User: My target is 4-hydroxybenzoyl-CoA thioesterase from Alphaproteobacteria, and my binder is a 63-residue minibinder.

Target: MSGQVFSVERRVRFADCDAAGIVFFPRYFEMLNGVVEDWFAGPLDLSFAELHLRRHASVPTAAIEACFVAPSRLEDDLTFTLAVTRLGGASCTLRHRITSGEALRFEATQTIVHVGASLKPEPWPEALRARIAPFLESAP

Starting binder: SLSLSLKAPQDEEDFEELKEKFIEFHKKFYGRDPTKEQIKFFLLFMLPMFKVYEKFKDLLNFN

Computed backbone of the complex, before any changes:
Amino acid sequence: MSGQVFSVERRVRFADCDAAGIVFFPRYFEMLNGVVEDWFAGPLDLSFAELHLRRHASVPTAAIEACFVAPSRLEDDLTFTLAVTRLGGASCTLRHRITSGEALRFEATQTIVHVGASLKPEPWPEALRARIAPFLESAP
Amino acid sequence: SLSLSLKAPQDEEDFEELKEKFIEFHKKFYGRDPTKEQIKFFLLFMLPMFKVYEKFKDLLNFN
């Protein structure tokens, strides 16, 4: 059985698009930032305000590999899914997919690193790690 | 489908590589070079994602 998948829905708006009504591709990265933030605030029970302002920590992106499969258009209803493909000591790799209905539009793998108050990579706090683990696509 | 692979820049050489990757990818994707404004838009977006905006913000004012 595969792990849990986090899902968010978002409609393509005018500001996302070029003059032809097609999503300007860097906007996908802005959208992914929002999905990760929502995942943290929801299932991981750690809002970015708590992470950054109280814990003085962060989860910067070390790398992202994106595949632009098909264009998305103004007023498309997009479904964003997020799963974890690898959970390391201080990092994890996320698989993102964006679909409209059953049609795949975009997918990416994103590696984030837990950076603590030291401004260096630090192990995931145990409570946070425990909340990430259910999203791992393959059981350890 | 077209793929784009990006890493957090560590120095000015990496920053220039990030910019060149966008330019090359944009040309493949749209069939023409991006404008300066499109390049700046991309960088304003990616630098915070990599959490390196403060480190590289002064390089955004190119002509």

What is the site like?

Advisor: The binder's strand and adjoining loop pair with the backbone of target A62, I64, A66 and F68. Its helices cover a largely hydrophobic patch around target F24, F25, P26 and F29. All structures and outcomes here are computed predictions, not laboratory measurements.

User: I'm planning F to V at binder position 41 and F to L at 50. F41 touches target F24, P26 and R27, and F50 touches target T61. What happens to binding?

Advisor: Predicted binding decreases sharply, so the start remains the current lead. V41 only grazes target F24, while L50 still meets target T61. Smaller side chains may loosen the fit, though neither change is isolated.

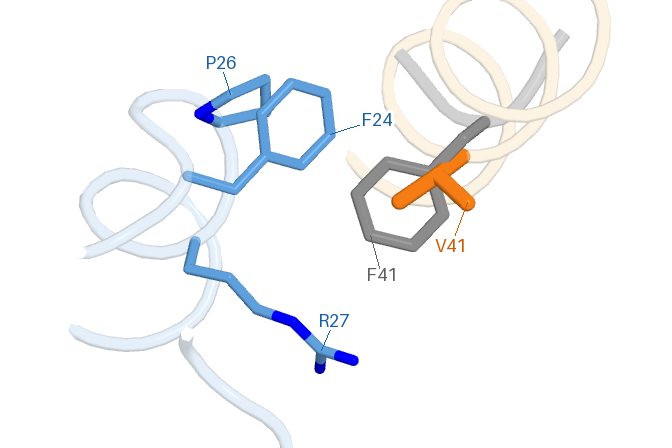
F to V at position 41, with the old side chain gray, the new one orange and target F24, P26 and R27 blue. Only one of the repeated predictions is pictured each time, with dashes for its possible hydrogen bonds; a bond that most other predictions lack is treated as absent in the text.

User: Binder L4 touches target F29 and F68, and L6 touches target I64. Does changing L to Y at position 4 and L to A at 6 lose affinity?

Advisor: Yes, predicted affinity falls. The backbone hydrogen bonds survive, but packing against target F68 and I64 disappears, suggesting that the strand's side chains also contribute.

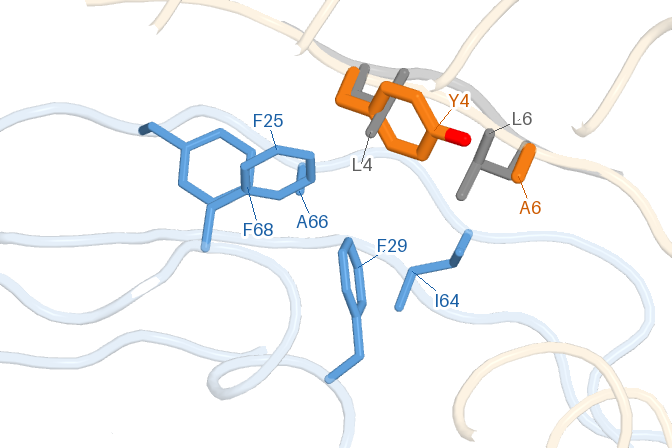
L to Y at position 4 and L to A at 6, with target F29, I64 and F68.

User: Binder Q38 rests on target F24, and F50 on target T61. In which direction do Q to Y at position 38 and F to Y at 50 push binding?

Advisor: Steeply downward, in the prediction. The binder cannot be placed reliably, so no contacts can explain why.

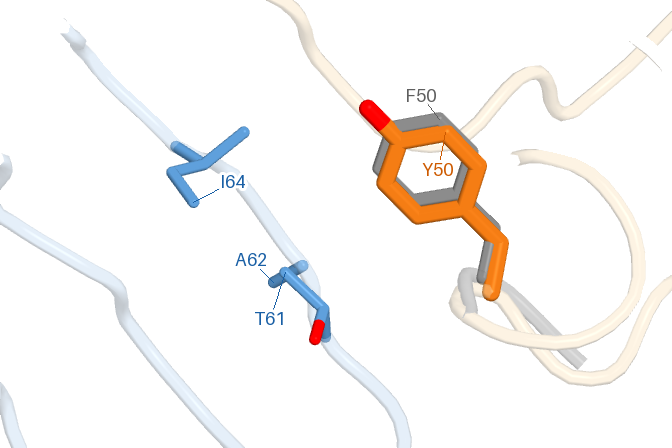
F to Y at position 50, with target T61, A62 and I64.

User: What happens with L to I at position 4, where leucine touches target F29 and F68?

Advisor: Predicted binding stays put. I4 loses both contacts but keeps its backbone hydrogen bond to target A66, so that packing appears dispensable. The current lead is unchanged.

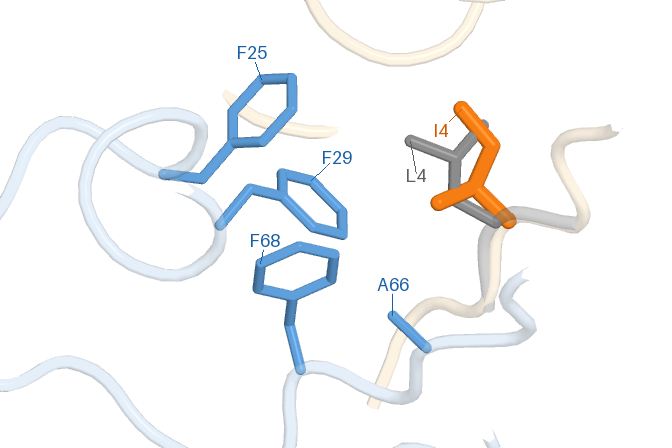
L to I at position 4, with target F29, A66 and F68.

User: Binder F29 touches target F68, and F41 touches target F24, P26 and R27. Does changing F to Y at position 29 and F to V at 41 lose affinity?

Advisor: No, it gains predicted affinity and becomes the current lead. Y29 meets target F25 as well as F68, while V41 rests on target F24. Broader aromatic packing may help, though the credit cannot be divided. Valine's presence here also points to position 50 as the first candidate's likely problem.

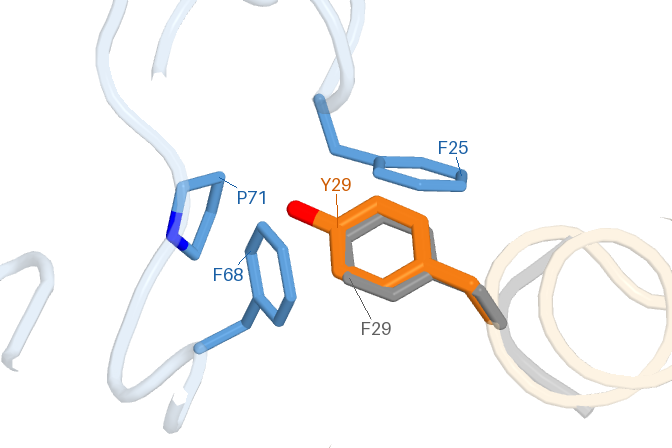
F to Y at position 29, with target F25, F68 and P71.

User: Binder F25 lies against target F25 and F68. Which way does F to L at position 25 push binding?

Advisor: Nowhere; predicted binding holds. L25 keeps both partners, although binder S1 loses target V69 and binder Y29 loses target F68. A hydrophobic side chain without a ring seems sufficient.

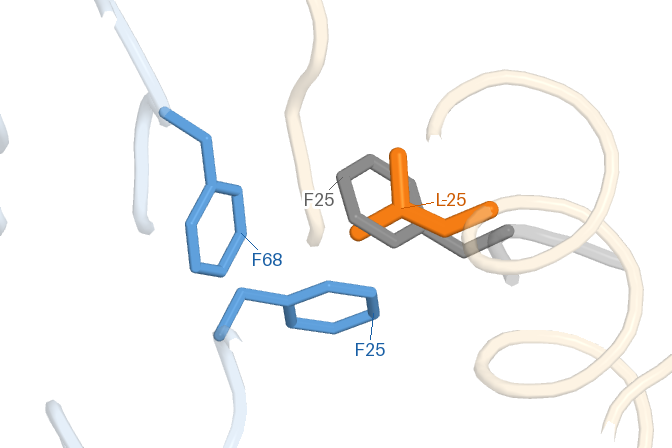
F to L at position 25, with target F25 and F68.

User: I'm planning L to K at position 44 and K to G at 51. L44 has no consistent target contact, and K51 touches target P60. What happens?

Advisor: Predicted binding increases, making this the current lead. K44 has no consistent partner either, and G51 only brushes target P60, so contacts don't explain the gain. Lysine may suit an exposed position, or glycine may relax the loop.

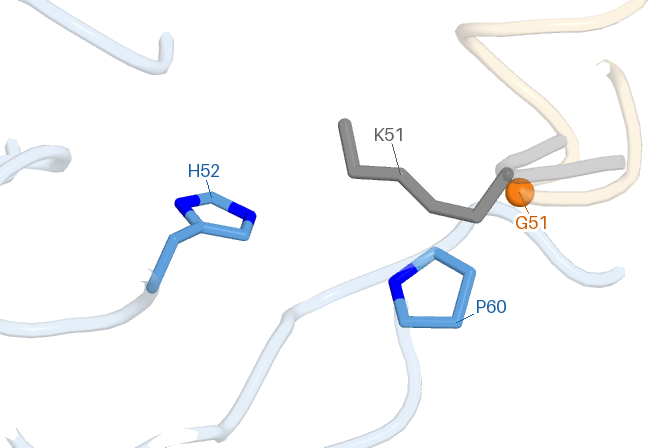
K to G at position 51, with target H52 and P60.

User: Binder K7 grazes target A62 and A63, and F42 rests on target P26. Does changing K to Y at position 7 and F to L at 42 cost affinity?

Advisor: Yes, modelled affinity is lost. Y7 meets target A63 and L42 keeps target P26, but binder Y30 trades a hydrogen bond to target D18 for one to target F25's backbone. Leucine may cover the proline less well than a ring, though either change could be responsible.

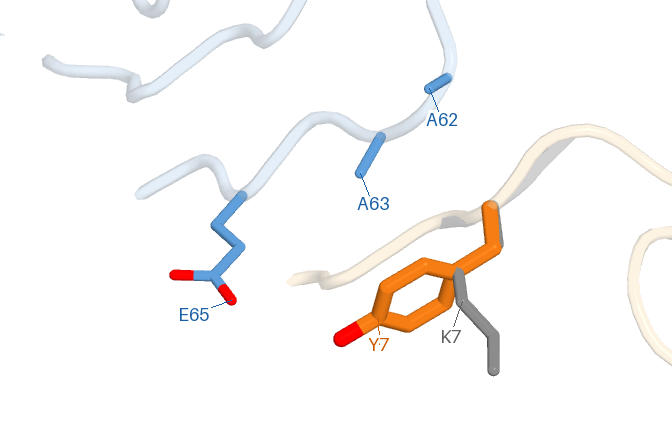
K to Y at position 7, with target A62, A63 and E65.

User: Binder S3 skims target A66 and C67. Where does S to Y at position 3 push binding?

Advisor: Nowhere, by prediction. Y3 settles against target C67, while binder S1 loses target V69 and binder Y30 loses target D18. These shifts may cancel.

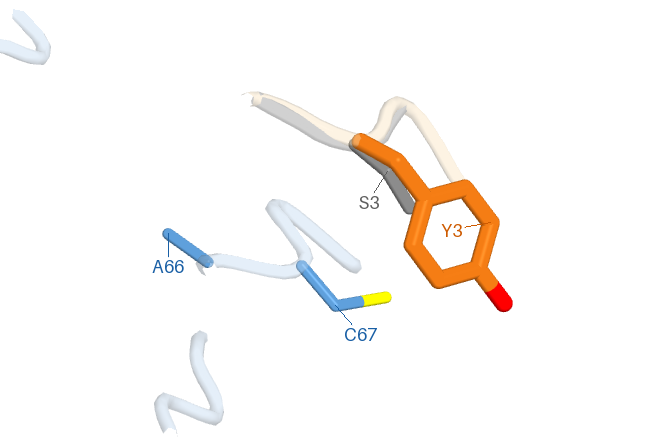
S to Y at position 3, with target A66 and C67.

User: Binder Y29 touches target F25 and F68. Binder Y30 hydrogen-bonds to target D18 and touches target I22, F24 and F25. What happens with Y to M at position 29 and Y to K at 30?

Advisor: Computed binding stays put. M29 keeps both partners, and K30 forms a salt bridge with target D18, perhaps offsetting the lost ring packing.

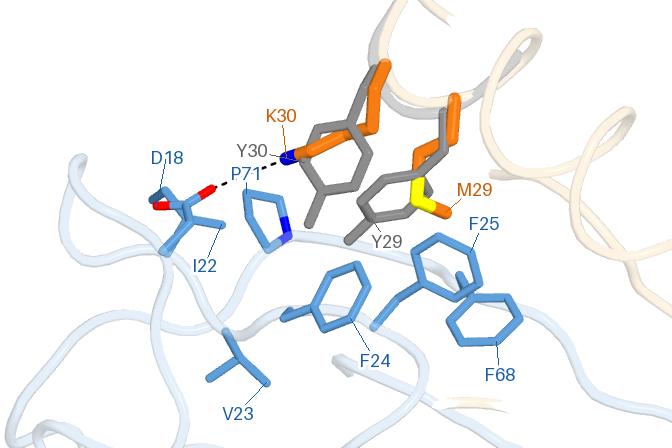
Y to M at position 29 and Y to K at 30, with target D18, F25 and F68.

User: Binder L4 touches target F29 and F68, and Y29 touches target F25 and F68. Does changing L to I at position 4 and Y to K at 29 lose affinity?

Advisor: No, predicted affinity is preserved. I4 keeps its backbone pairing, and K29 still reaches target F25, plausibly through lysine's hydrocarbon stem.

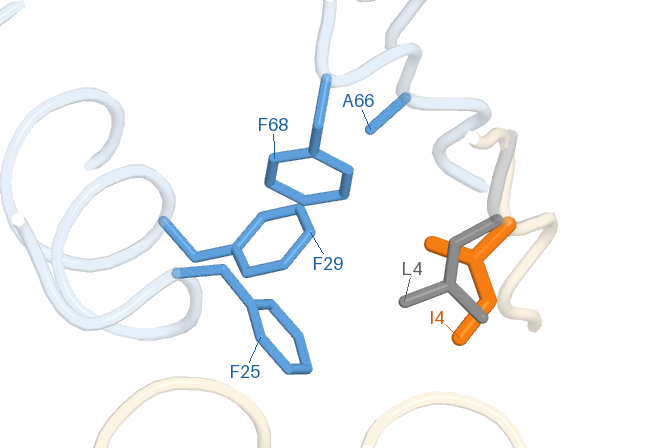
L to I at position 4, with target F25, F29, A66 and F68.

User: Binder M49 touches target F29, N33, T61 and I64. Which way does M to L at position 49, again with L to I at 4, push binding?

Advisor: Neither way, in the prediction. I4 behaves as before. L49 packs only against target N33 but still hydrogen-bonds to target T61, so the backbone may matter most here.

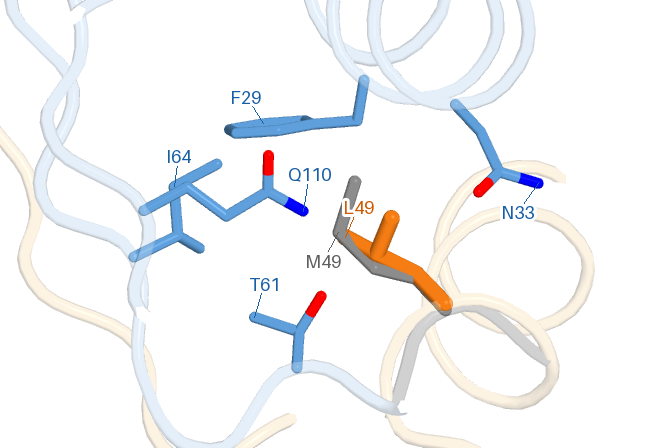
M to L at position 49, with target F29, N33, T61 and I64.

User: I'm planning M to Q at position 46 and G to F at 51. M46 touches target F29, and G51 brushes target P60. What happens?

Advisor: Predicted binding decreases greatly. Q46 leaves target F29 for P26 and E30, hydrogen-bonding to the latter, and F51 meets target T61. Binder V41 and F45 lose packing against target F24, P26 and R27. A polar group on the hydrophobic face, or bulk in the loop, may displace the helix.

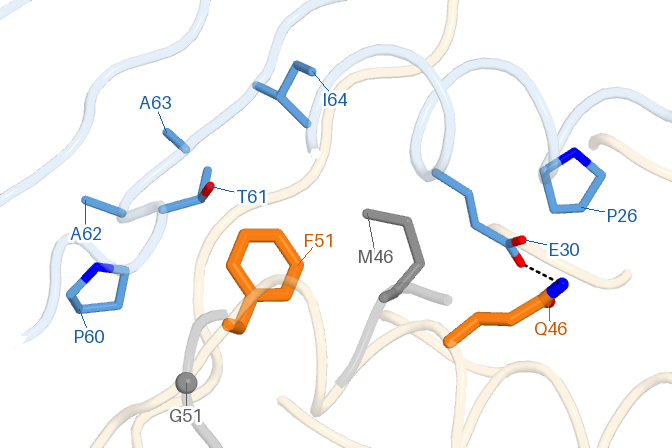
M to Q at position 46 and G to F at 51, with target P26, E30, P60 and T61.

User: Binder S1 touches target V69, and F50 touches target T61. Does changing S to A at position 1 and F to Y at 50 lose affinity?

Advisor: Yes, much predicted affinity is lost. A1 only skims target C67, F68 and V69, while Y50 keeps target T61. Every candidate replacing F50 fares far worse, suggesting a need for its shape without a hydroxyl, although each carries a second change.

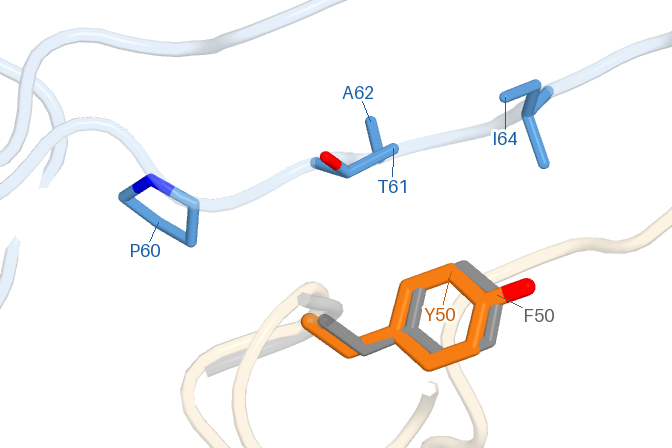
F to Y at position 50, with target P60, T61 and I64.

User: Binder Y30 contacts target D18, I22, F24 and F25, and Q38 touches target F24. Where do Y to I at position 30 and Q to M at 38 push binding?

Advisor: Nowhere; modelled binding holds. I30 keeps only target F25, and M38 stays on target F24. The hydrogen bond to target D18 appears optional.

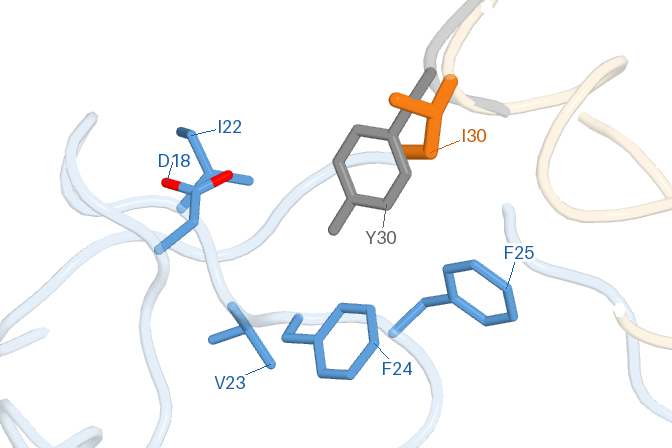
Y to I at position 30, with target D18, I22, F24 and F25.

User: What happens with F to I at position 45, where phenylalanine touches target P26, R27 and E30?

Advisor: Predicted binding increases, and this becomes the current lead. I45 keeps those partners and adds target F29, which binder L6 also reaches. The compact, branched side chain probably fits the target helix better.

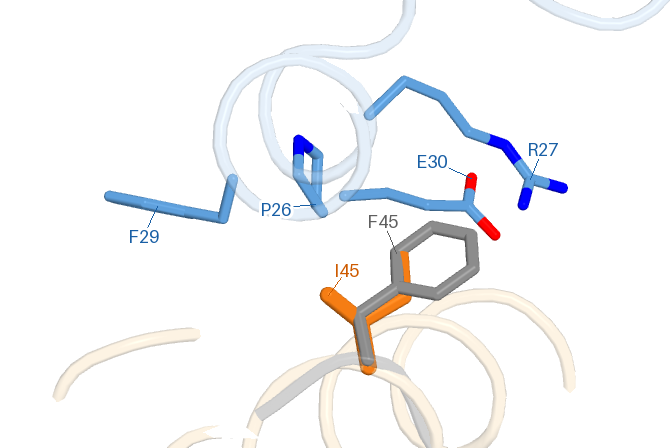
F to I at position 45, with target P26, R27, F29 and E30.

User: Binder L6 touches target F29 and pairs with target I64's backbone. Does L to M at position 6 lose affinity?

Advisor: No, expected affinity is preserved. M6 keeps both interactions and adds packing against target I64. Either hydrophobic side chain seems adequate.

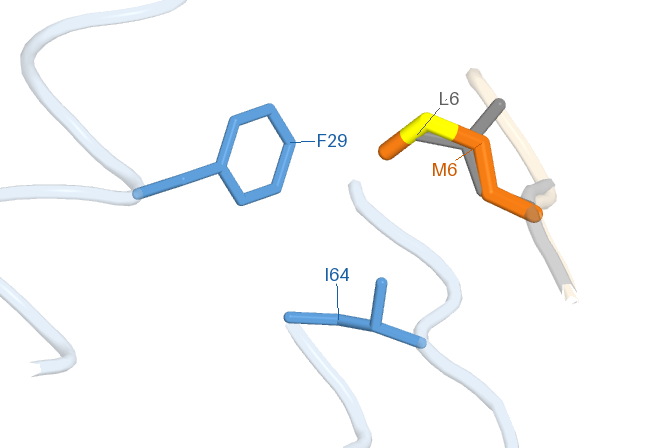
L to M at position 6, with target F29 and I64.

User: Binder S3 grazes target A66 and C67, and S5 grazes target I64 and E65. Which way does S to V at positions 3 and 5 push binding?

Advisor: Predicted binding stays put. Both valines meet target E65, and V3 also meets target C67, while binder Y30 loses target D18 and I22. Extra packing on this strand face seems to add little overall.

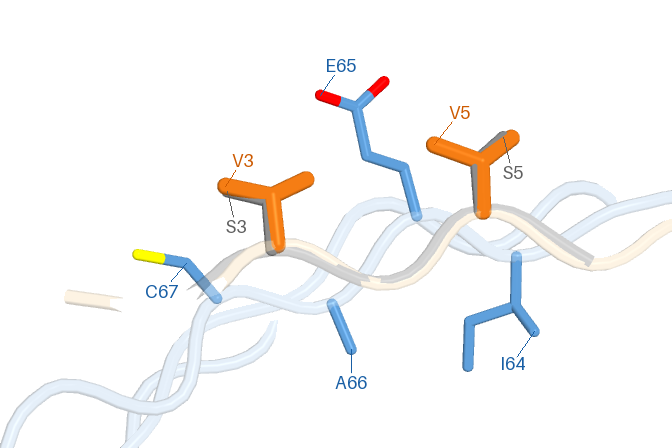
S to V at positions 3 and 5, with target I64, E65, A66 and C67.

User: Which candidate is best overall, and what does this target want?

Advisor: The best is the current lead, with far stronger predicted binding than the start. It carries F to Y at position 29, F to V at 41, L to K at 44, F to I at 45 and K to G at 51.

Final binder: SLSLSLKAPQDEEDFEELKEKFIEFHKKYYGRDPTKEQIKVFLKIMLPMFGVYEKFKDLLNFN

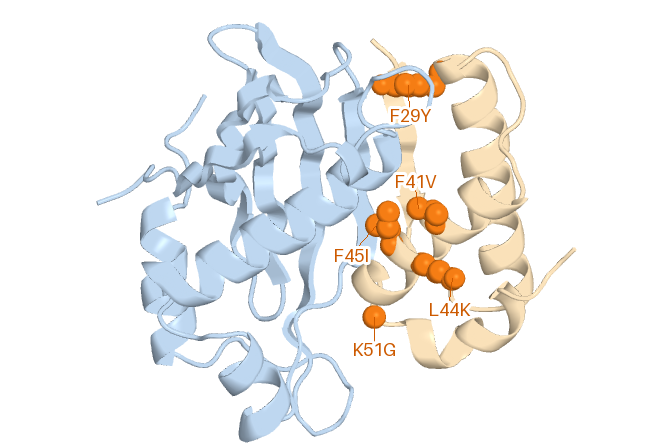
The final complex, with the target pale blue, the binder pale orange and side chains that differ from the start as orange spheres.

The predictions favor backbone pairing through binder positions 2, 4, 6 and 8, with leucine or isoleucine at 4 and leucine or methionine at 6. The binder's first helix covers target F25 and F68 and is tolerant, accepting leucine at 25, methionine or lysine at 29, and lysine or isoleucine at 30.

The second helix appears more selective. The predictions favor isoleucine at 45, the only gain traced to a single change, and accept methionine or leucine at 49. On the weaker evidence of paired changes, they favor tyrosine at 29 with valine at 41, lysine at 44 with glycine at 51, and keeping binder F42, M46 and especially F50 against target P26, F29 and T61, respectively. They disfavor leucine or tyrosine at 50, a polar 46 with a bulky 51, tyrosine at 4 with alanine at 6, and tyrosine at 7 with leucine at 42.